# Nanobody substitutions at an interface with FabZ

The target was the 3-hydroxyacyl-[acyl-carrier-protein] dehydratase FabZ from the PVC group.

Target sequence: MRKEIDALLKNFVSDGDAASAELAFPAGFSGFQGHFPEQPVLPGVCQLTLAMVMADRMCGKRMKMGAATNAKFVAMVVPDQPLEIKCTLADGTLSASLTSKGERVGQFKLKVEHA

Starting nanobody, numbered sequentially along the chain: QVQLVESGGGLVQAGGSLRLSCAASGSISGFAQAGWYRQAPGKQREVVATSYRGIPSEYADSVKGRFTISRDNDKNTVDLQMNNLKPEDTADYYCRAVAAGGGLNYYDYWGQGTQVTVSS

Predicted starting complex, target first:
Amino acid sequence: MRKEIDALLKNFVSDGDAASAELAFPAGFSGFQGHFPEQPVLPGVCQLTLAMVMADRMCGKRMKMGAATNAKFVAMVVPDQPLEIKCTLADGTLSASLTSKGERVGQFKLKVEHA
Amino acid sequence: QVQLVESGGGLVQAGGSLRLSCAASGSISGFAQAGWYRQAPGKQREVVATSYRGIPSEYADSVKGRFTISRDNDKNTVDLQMNNLKPEDTADYYCRAVAAGGGLNYYDYWGQGTQVTVSS
């Protein structure tokens, strides 16, 4: 799944402890399997996996996902919805904020560890 | 194009200390990894220490507790403090930096090396 998500990222930039990227999940994205046929919605676990893709790029290798905390999934994510993710990574904690057209979609923290 | 220049190598007696410094022409805060490698005569190049952003550094088992890697963002350097040096630490020491590009592209940058000789 990380490889599929990594291929969707556009405009990845990072400096210091911060990074950002843009994406949209196409209707054929594997995370929509098991959705209701009439209205597919992205599972919250796919947002966590997206953040780990950001961590992998920020560290230049595949990282291990640790505990997730302070998770707020405040809006549904549908196919082809434009998204922006912003991350900071400090003291082994990745803080992630996911937005669509400036509106909040999700916010959470992940522990990031060597694999 | 990033250039890396090592300094601080030389001859030191066993038990002594050296500090290697790697000056970068690009911003070191933007690198995913910055680290030190070494190559002894007749051996393959090996990793000594790697500094990551936002997570703990990694060290070769042979140098843990003796060597400390750090990034100095004000000087734009990656430094290796080497304490309690042993003759086995004799090698050419190379600075490496890794920048993450778009997709799965990573750009490796290497310095020219600095020689460390530890006499018994």

Every structure and binding outcome here came from computation, and none was measured.

## CDR2 and its neighboring loops

The first mutant combined R53K and P56L, and predicted affinity fell. In the starting nanobody, R53 hydrogen-bonded to target S14 and the backbones of target G16 and M58, while the P56 backbone bonded to target H114. Lysine may have been unable to replace arginine's branched set of donors, but the mutant had no reliable pose, and either substitution could have been responsible.

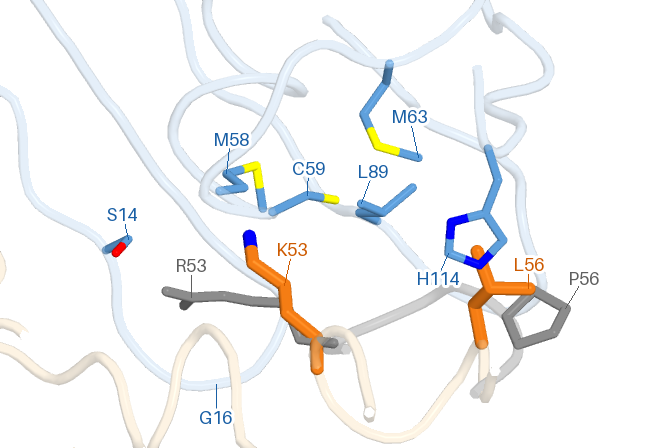
R53K and P56L overlaid on the earlier pose near target S14, G16, M58 and H114, with old side chains gray, new ones orange and target residues blue. These views use one predicted model apiece and draw its polar contacts as dashes; the text goes by what most predictions agree on, which may be fewer bonds.

With G30N and A100Q, predicted affinity rose. Binder position 30 only grazed target S14 and D15, before and after. A100 had scarcely reached target R57, whereas the longer Q100 packed against both it and target F12. Elsewhere, binder R53 gained packing on target M58, binder I55 on target V112, and binder Y106 bonded to the target D56 backbone. Glutamine's reach was a plausible contributor, though untested alone. Both substitutions entered the current lead.

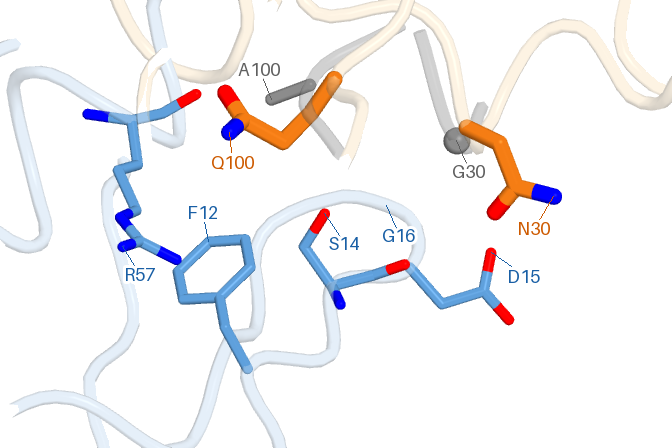
A100Q and G30N beside target F12, S14, D15 and R57.

Q33L, P56G and Y106L together were predicted to destabilize the complex greatly. In the current lead, Q33 hydrogen-bonded to the target backbone at C59 and G60, and Y106 bonded to that of target D56 while resting on G60. Leucine side chains cannot make such bonds, and glycine may have loosened CDR2, but the mutant's placement was too uncertain to check either idea.

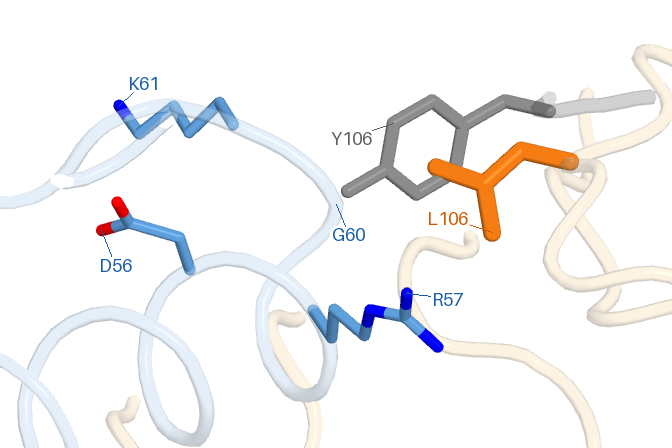
Y106L overlaid on the earlier pose, with target D56, R57, G60 and K61.

G103L alone lowered predicted affinity. The glycine had only brushed target D6 and R57, and the leucine's backbone now bonded to R57. However, binder R53 lost its bond to the target G16 backbone, and binder Y106 lost its bond to target D56. In this version of CDR3, the local gain apparently did not cover the losses elsewhere.

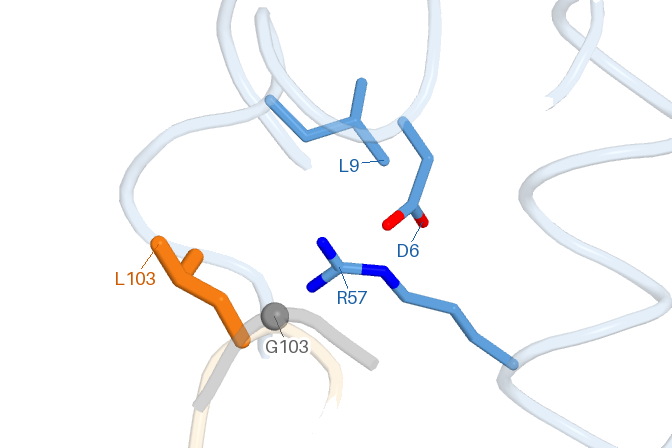
G103L among target D6, L9 and R57.

## Around target K61, H114 and R57

The single substitution Y52S made predicted affinity fall steeply. The CDR2 tyrosine had lain against target K61 and H114 and hydrogen-bonded to K61; with serine, no dependable binding mode emerged. Serine retains a hydroxyl but lacks the ring's reach and surface, suggesting that this site favored a large side chain against the lysine and histidine.

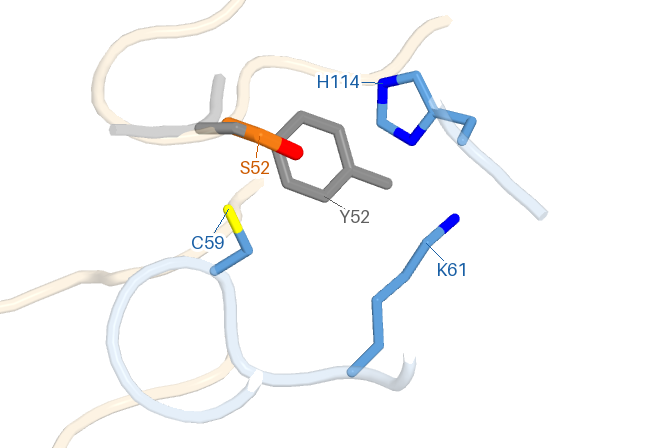
Y52S beside target C59, K61 and H114.

A mutant carrying S29D, Y52L and G103A was predicted to destabilize the complex severely, and its contacts could not be assigned. Binder S29 had hydrogen-bonded to target D15 and, backbone to backbone, to target G16, so an aspartate there risked repulsion from D15. Leucine also removed the ring at binder position 52, whereas G103 had little contact to lose. The separate costs remained unknown.

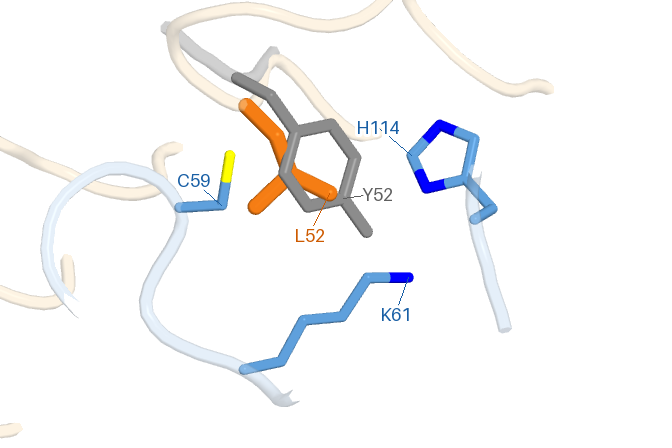
Y52L overlaid on the earlier pose, with target C59, K61 and H114.

Predicted affinity fell with P56N, E58T and Q100I. The current lead had a P56 backbone bond to target H114, and its E58 packed on that histidine while forming a salt bridge with target K61. Threonine removed the charge, and branched isoleucine may have fitted target F12 and R57 less well than glutamine had. Without a trustworthy pose, these explanations stayed tentative.

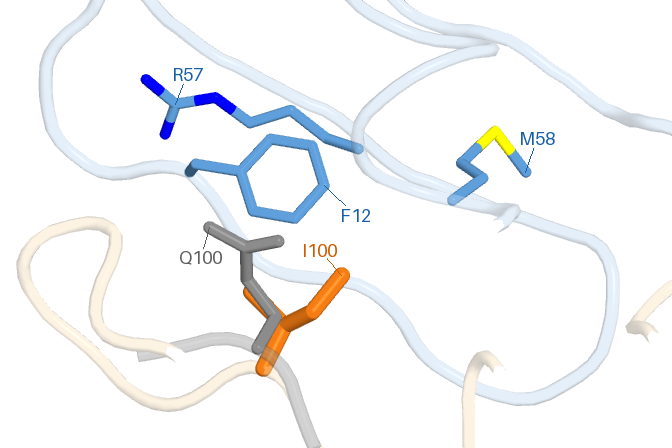
Q100I near target F12, R57 and M58.

N30R, G101L and G103L were jointly predicted to stabilize the complex. Where N30 had made only glancing contact, R30 packed on target D15 and formed a salt bridge with it. Binder position 101, previously without a steady partner, gained a backbone bond to target R57, and L103 settled against target K3 and D6. Binder Y52 added packing on target C59, and Q100 traded target F12 for G60, while binder I55 and L104 lost their packing on target V112 and D6, respectively.

All three substitutions passed into the current lead. Since G103L alone had been unfavorable, its companions either outweighed its cost or changed how it fitted.

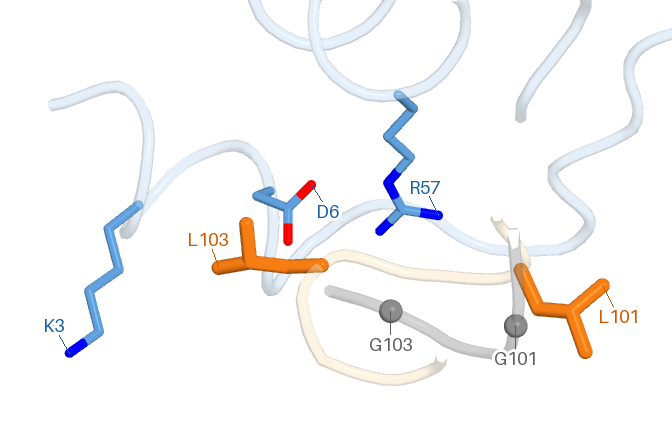
G103L and G101L with target K3, D6 and R57.

## CDR2 between target C59 and G92

Combining Y52D, G102A and L103K sent predicted affinity sharply down and left the pose unresolved. Binder Y52 had covered target C59, K61 and H114, a surface that a small, charged aspartate would probably cover poorly. Lysine replaced the leucine packed on target K3 and D6 and might have been repelled by K3. Binder G102 had merely skimmed target R57.

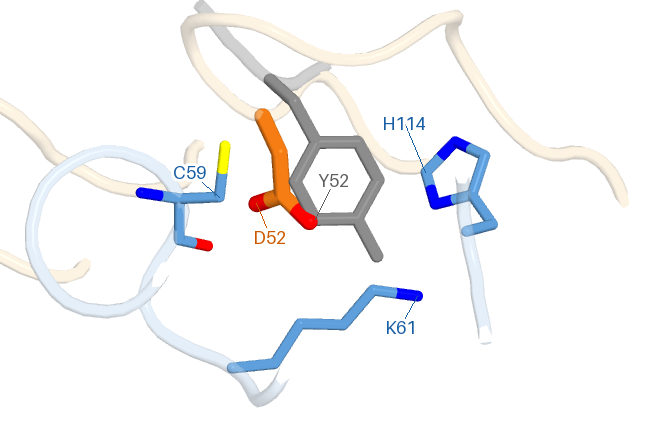
Y52D overlaid on the earlier pose beside target C59, K61 and H114.

Q33L, Y52V and G54P also produced a large fall in predicted affinity, with no credible docking arrangement. Binder G54 had made backbone hydrogen bonds with target D91 and G92, and proline both lacks an amide hydrogen and restricts backbone shape. The mutant also gave up the Y52 ring and the Q33 amide that bonded to target C59 and G60, so there were several possible causes.

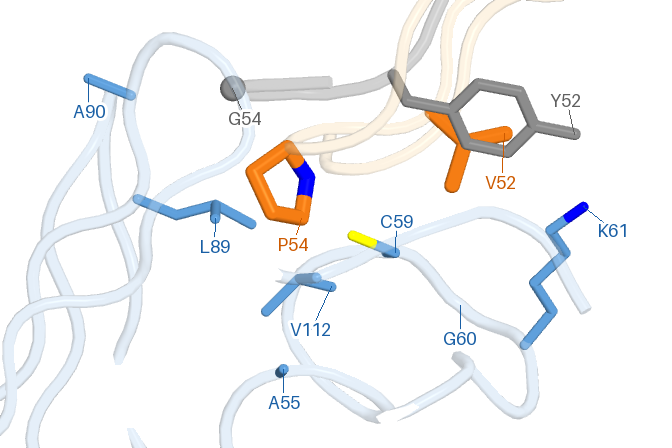
G54P and Y52V overlaid on the earlier pose near target C59, K61, L89 and A90.

For Y52F, G54A and L101F, the prediction was a strongly destabilized complex. Its geometry was uncertain, although phenylalanine preserved the ring that had packed on target C59, K61 and H114. Alanine may have disturbed the backbone pairing with target D91 and G92, or the bulkier F101 may have displaced the backbone bond to target R57. The result therefore did not establish a need for tyrosine's hydroxyl.

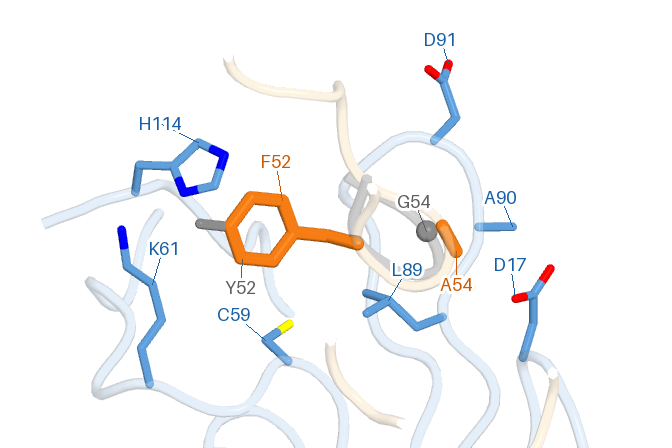
G54A and Y52F with target C59, K61, D91 and H114.

I55M with Q100A left predicted affinity essentially unchanged, and the current lead was retained. Binder I55 had packed on target C59, M63, L89 and H114. The longer methionine let go of C59 but kept the rest and reached target G92, V112 and E113. A100 lost glutamine's packing on target R57 and G60, while binder R53 gained packing on target G16. Gains and losses may have canceled, or both may have been small.

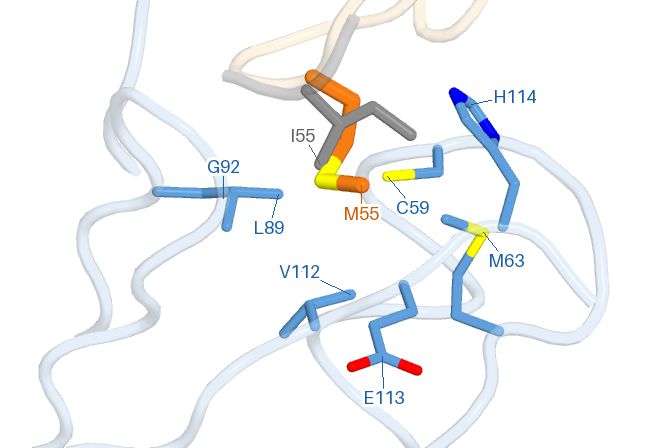
I55M among target C59, M63, L89, V112, E113 and H114.

## CDR3 at the target's N-terminal helix

Predicted affinity dropped heavily when E58S was paired with L103R. Serine could not preserve binder E58's salt bridge to target K61, and it offered less surface to target H114. Arginine put a positive charge where leucine had packed on target K3 and D6. Either change could have mattered, and the mutant could not be positioned well enough to tell.

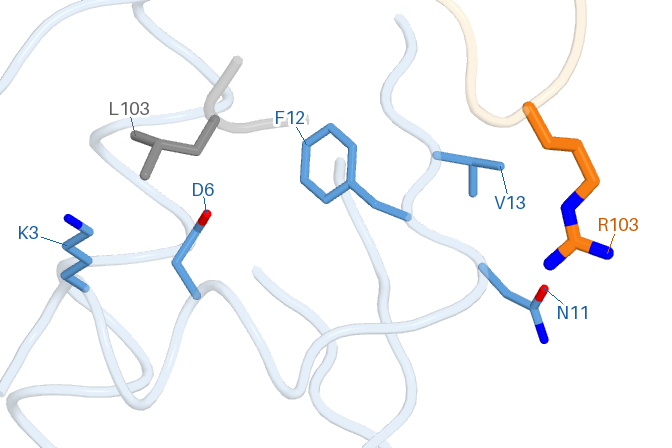
L103R overlaid on the earlier pose near target K3, D6 and F12.

L104D raised predicted affinity by a large margin and became part of the current lead. The leucine had by then no consistent target partner, whereas aspartate formed a salt bridge with target K3. Neighboring binder L103 also gained packing on target R2 and D56. Because this substitution came alone, the gain belonged to it, probably through a charge pair that helped seat CDR3 against the helix.

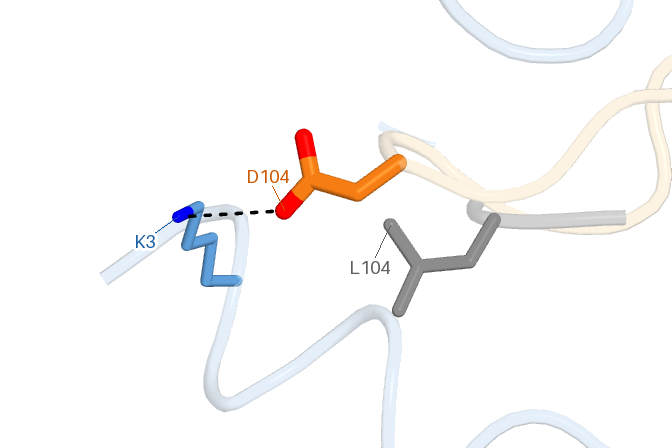
L104D beside target K3.

## The target patch around M63 and L89

I55L and E58D were predicted to destabilize the complex greatly, and no well-defined pose was found. Binder I55 had fitted against target C59, M63, L89 and H114, while E58 had engaged target K61 by charge and H114 by hydrogen bonding and packing. Both substitutions preserved chemical class, which pointed to geometry: leucine branches differently, and aspartate is a carbon shorter.

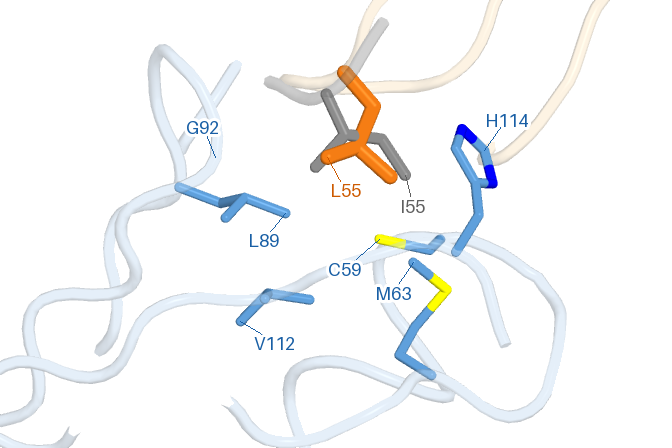
I55L among target C59, M63, L89 and H114.

With A34V and I55M, predicted affinity held about level, so neither was kept. Binder position 34 had no steady target contact in either form. Methionine again gave up target C59 and reached V112 and E113. Binder R53 gained packing on target G16, and E58 lost its hydrogen bond to target H114. Both methionine mutants suggested that the patch tolerated this flexible side chain without clear benefit.

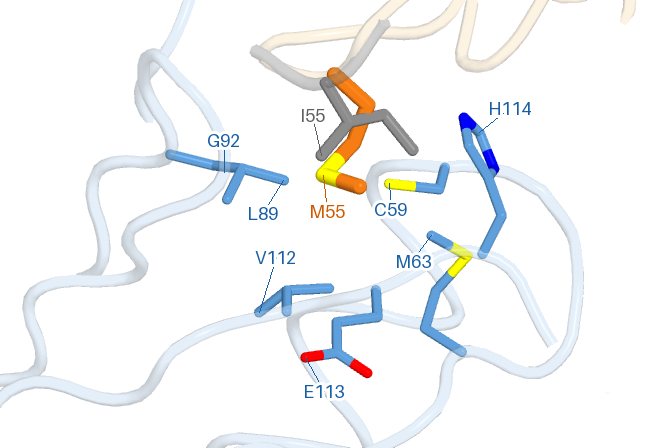
I55M with target M63, L89, V112, E113 and H114.

## Polar contacts at target S14 and K3

R53T lowered predicted affinity. Threonine kept the packing on target M58 and the bond to its backbone, but lost arginine's bonds to target S14 and G16. Binder Y52 also came away from target C59. Arginine's length and multiple donors seemed to let it span the target's loop and helix.

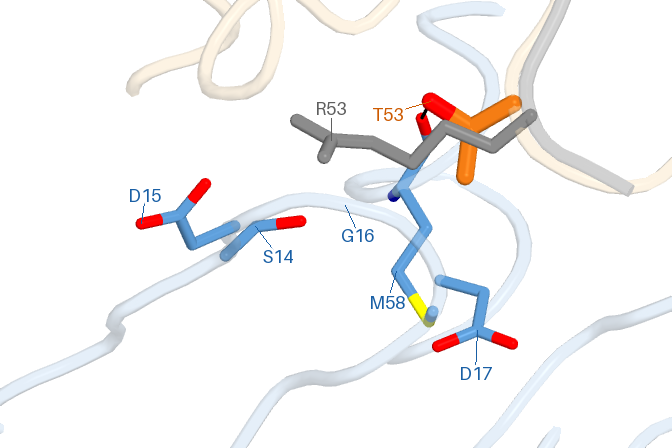
R53T near target S14, G16 and M58.

D104N was predicted to destabilize the complex. Asparagine made no lasting contact in place of the salt bridge to target K3, and binder L103 lost its packing on target R2. Since asparagine is close to aspartate in size but neutral, the comparison supported charge as the useful property.

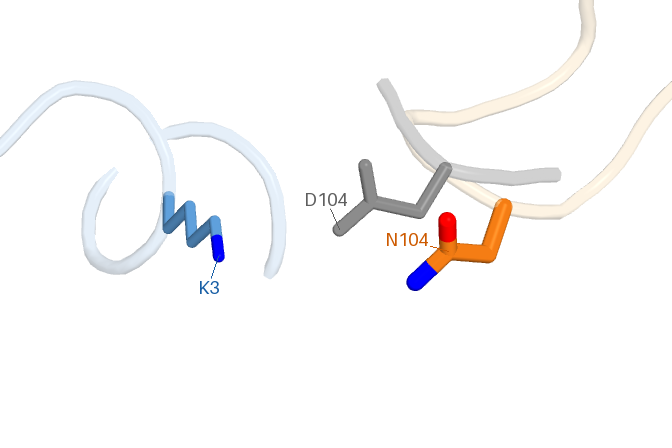
D104N beside target K3.

## The interface as a whole

The best design carried G30R, A100Q, G101L, G103L and L104D relative to the start. Its predicted affinity was far higher, and its interface was modelled with confidence.

Final sequence: QVQLVESGGGLVQAGGSLRLSCAASGSISRFAQAGWYRQAPGKQREVVATSYRGIPSEYADSVKGRFTISRDNDKNTVDLQMNNLKPEDTADYYCRAVAQLGLDNYYDYWGQGTQVTVSS

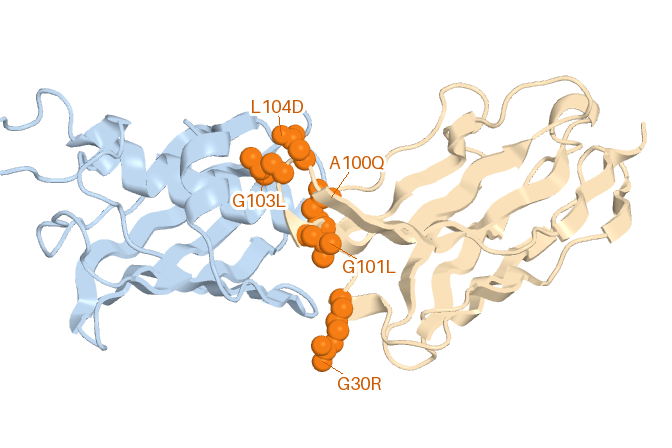
The final complex, with the target pale blue, the binder pale orange and side chains differing from the start as orange spheres.

The predictions most clearly favored three binder features, each tested alone: a negative charge at 104 facing target K3, a large ring at 52 against target K61 and H114, and a long hydrogen-bond donor at 53 spanning target S14, G16 and M58.

Combined substitutions gave weaker support for keeping binder S29, Q33, G54 and P56 for their hydrogen bonds, glutamate at 58 for target K61, and isoleucine or methionine at 55 for the hydrophobic patch. Binder R30, L101 and L103 were favored only as a group, and R30 ended up packing on target D15 without its earlier salt bridge. Binder Q100 packed on target R57 and G60 but appeared replaceable.

The predictions argued against shrinking binder positions 52 and 53 or neutralizing 104 and, less certainly, against shortening 58, adding a side chain at 54 or placing a positive charge at 103.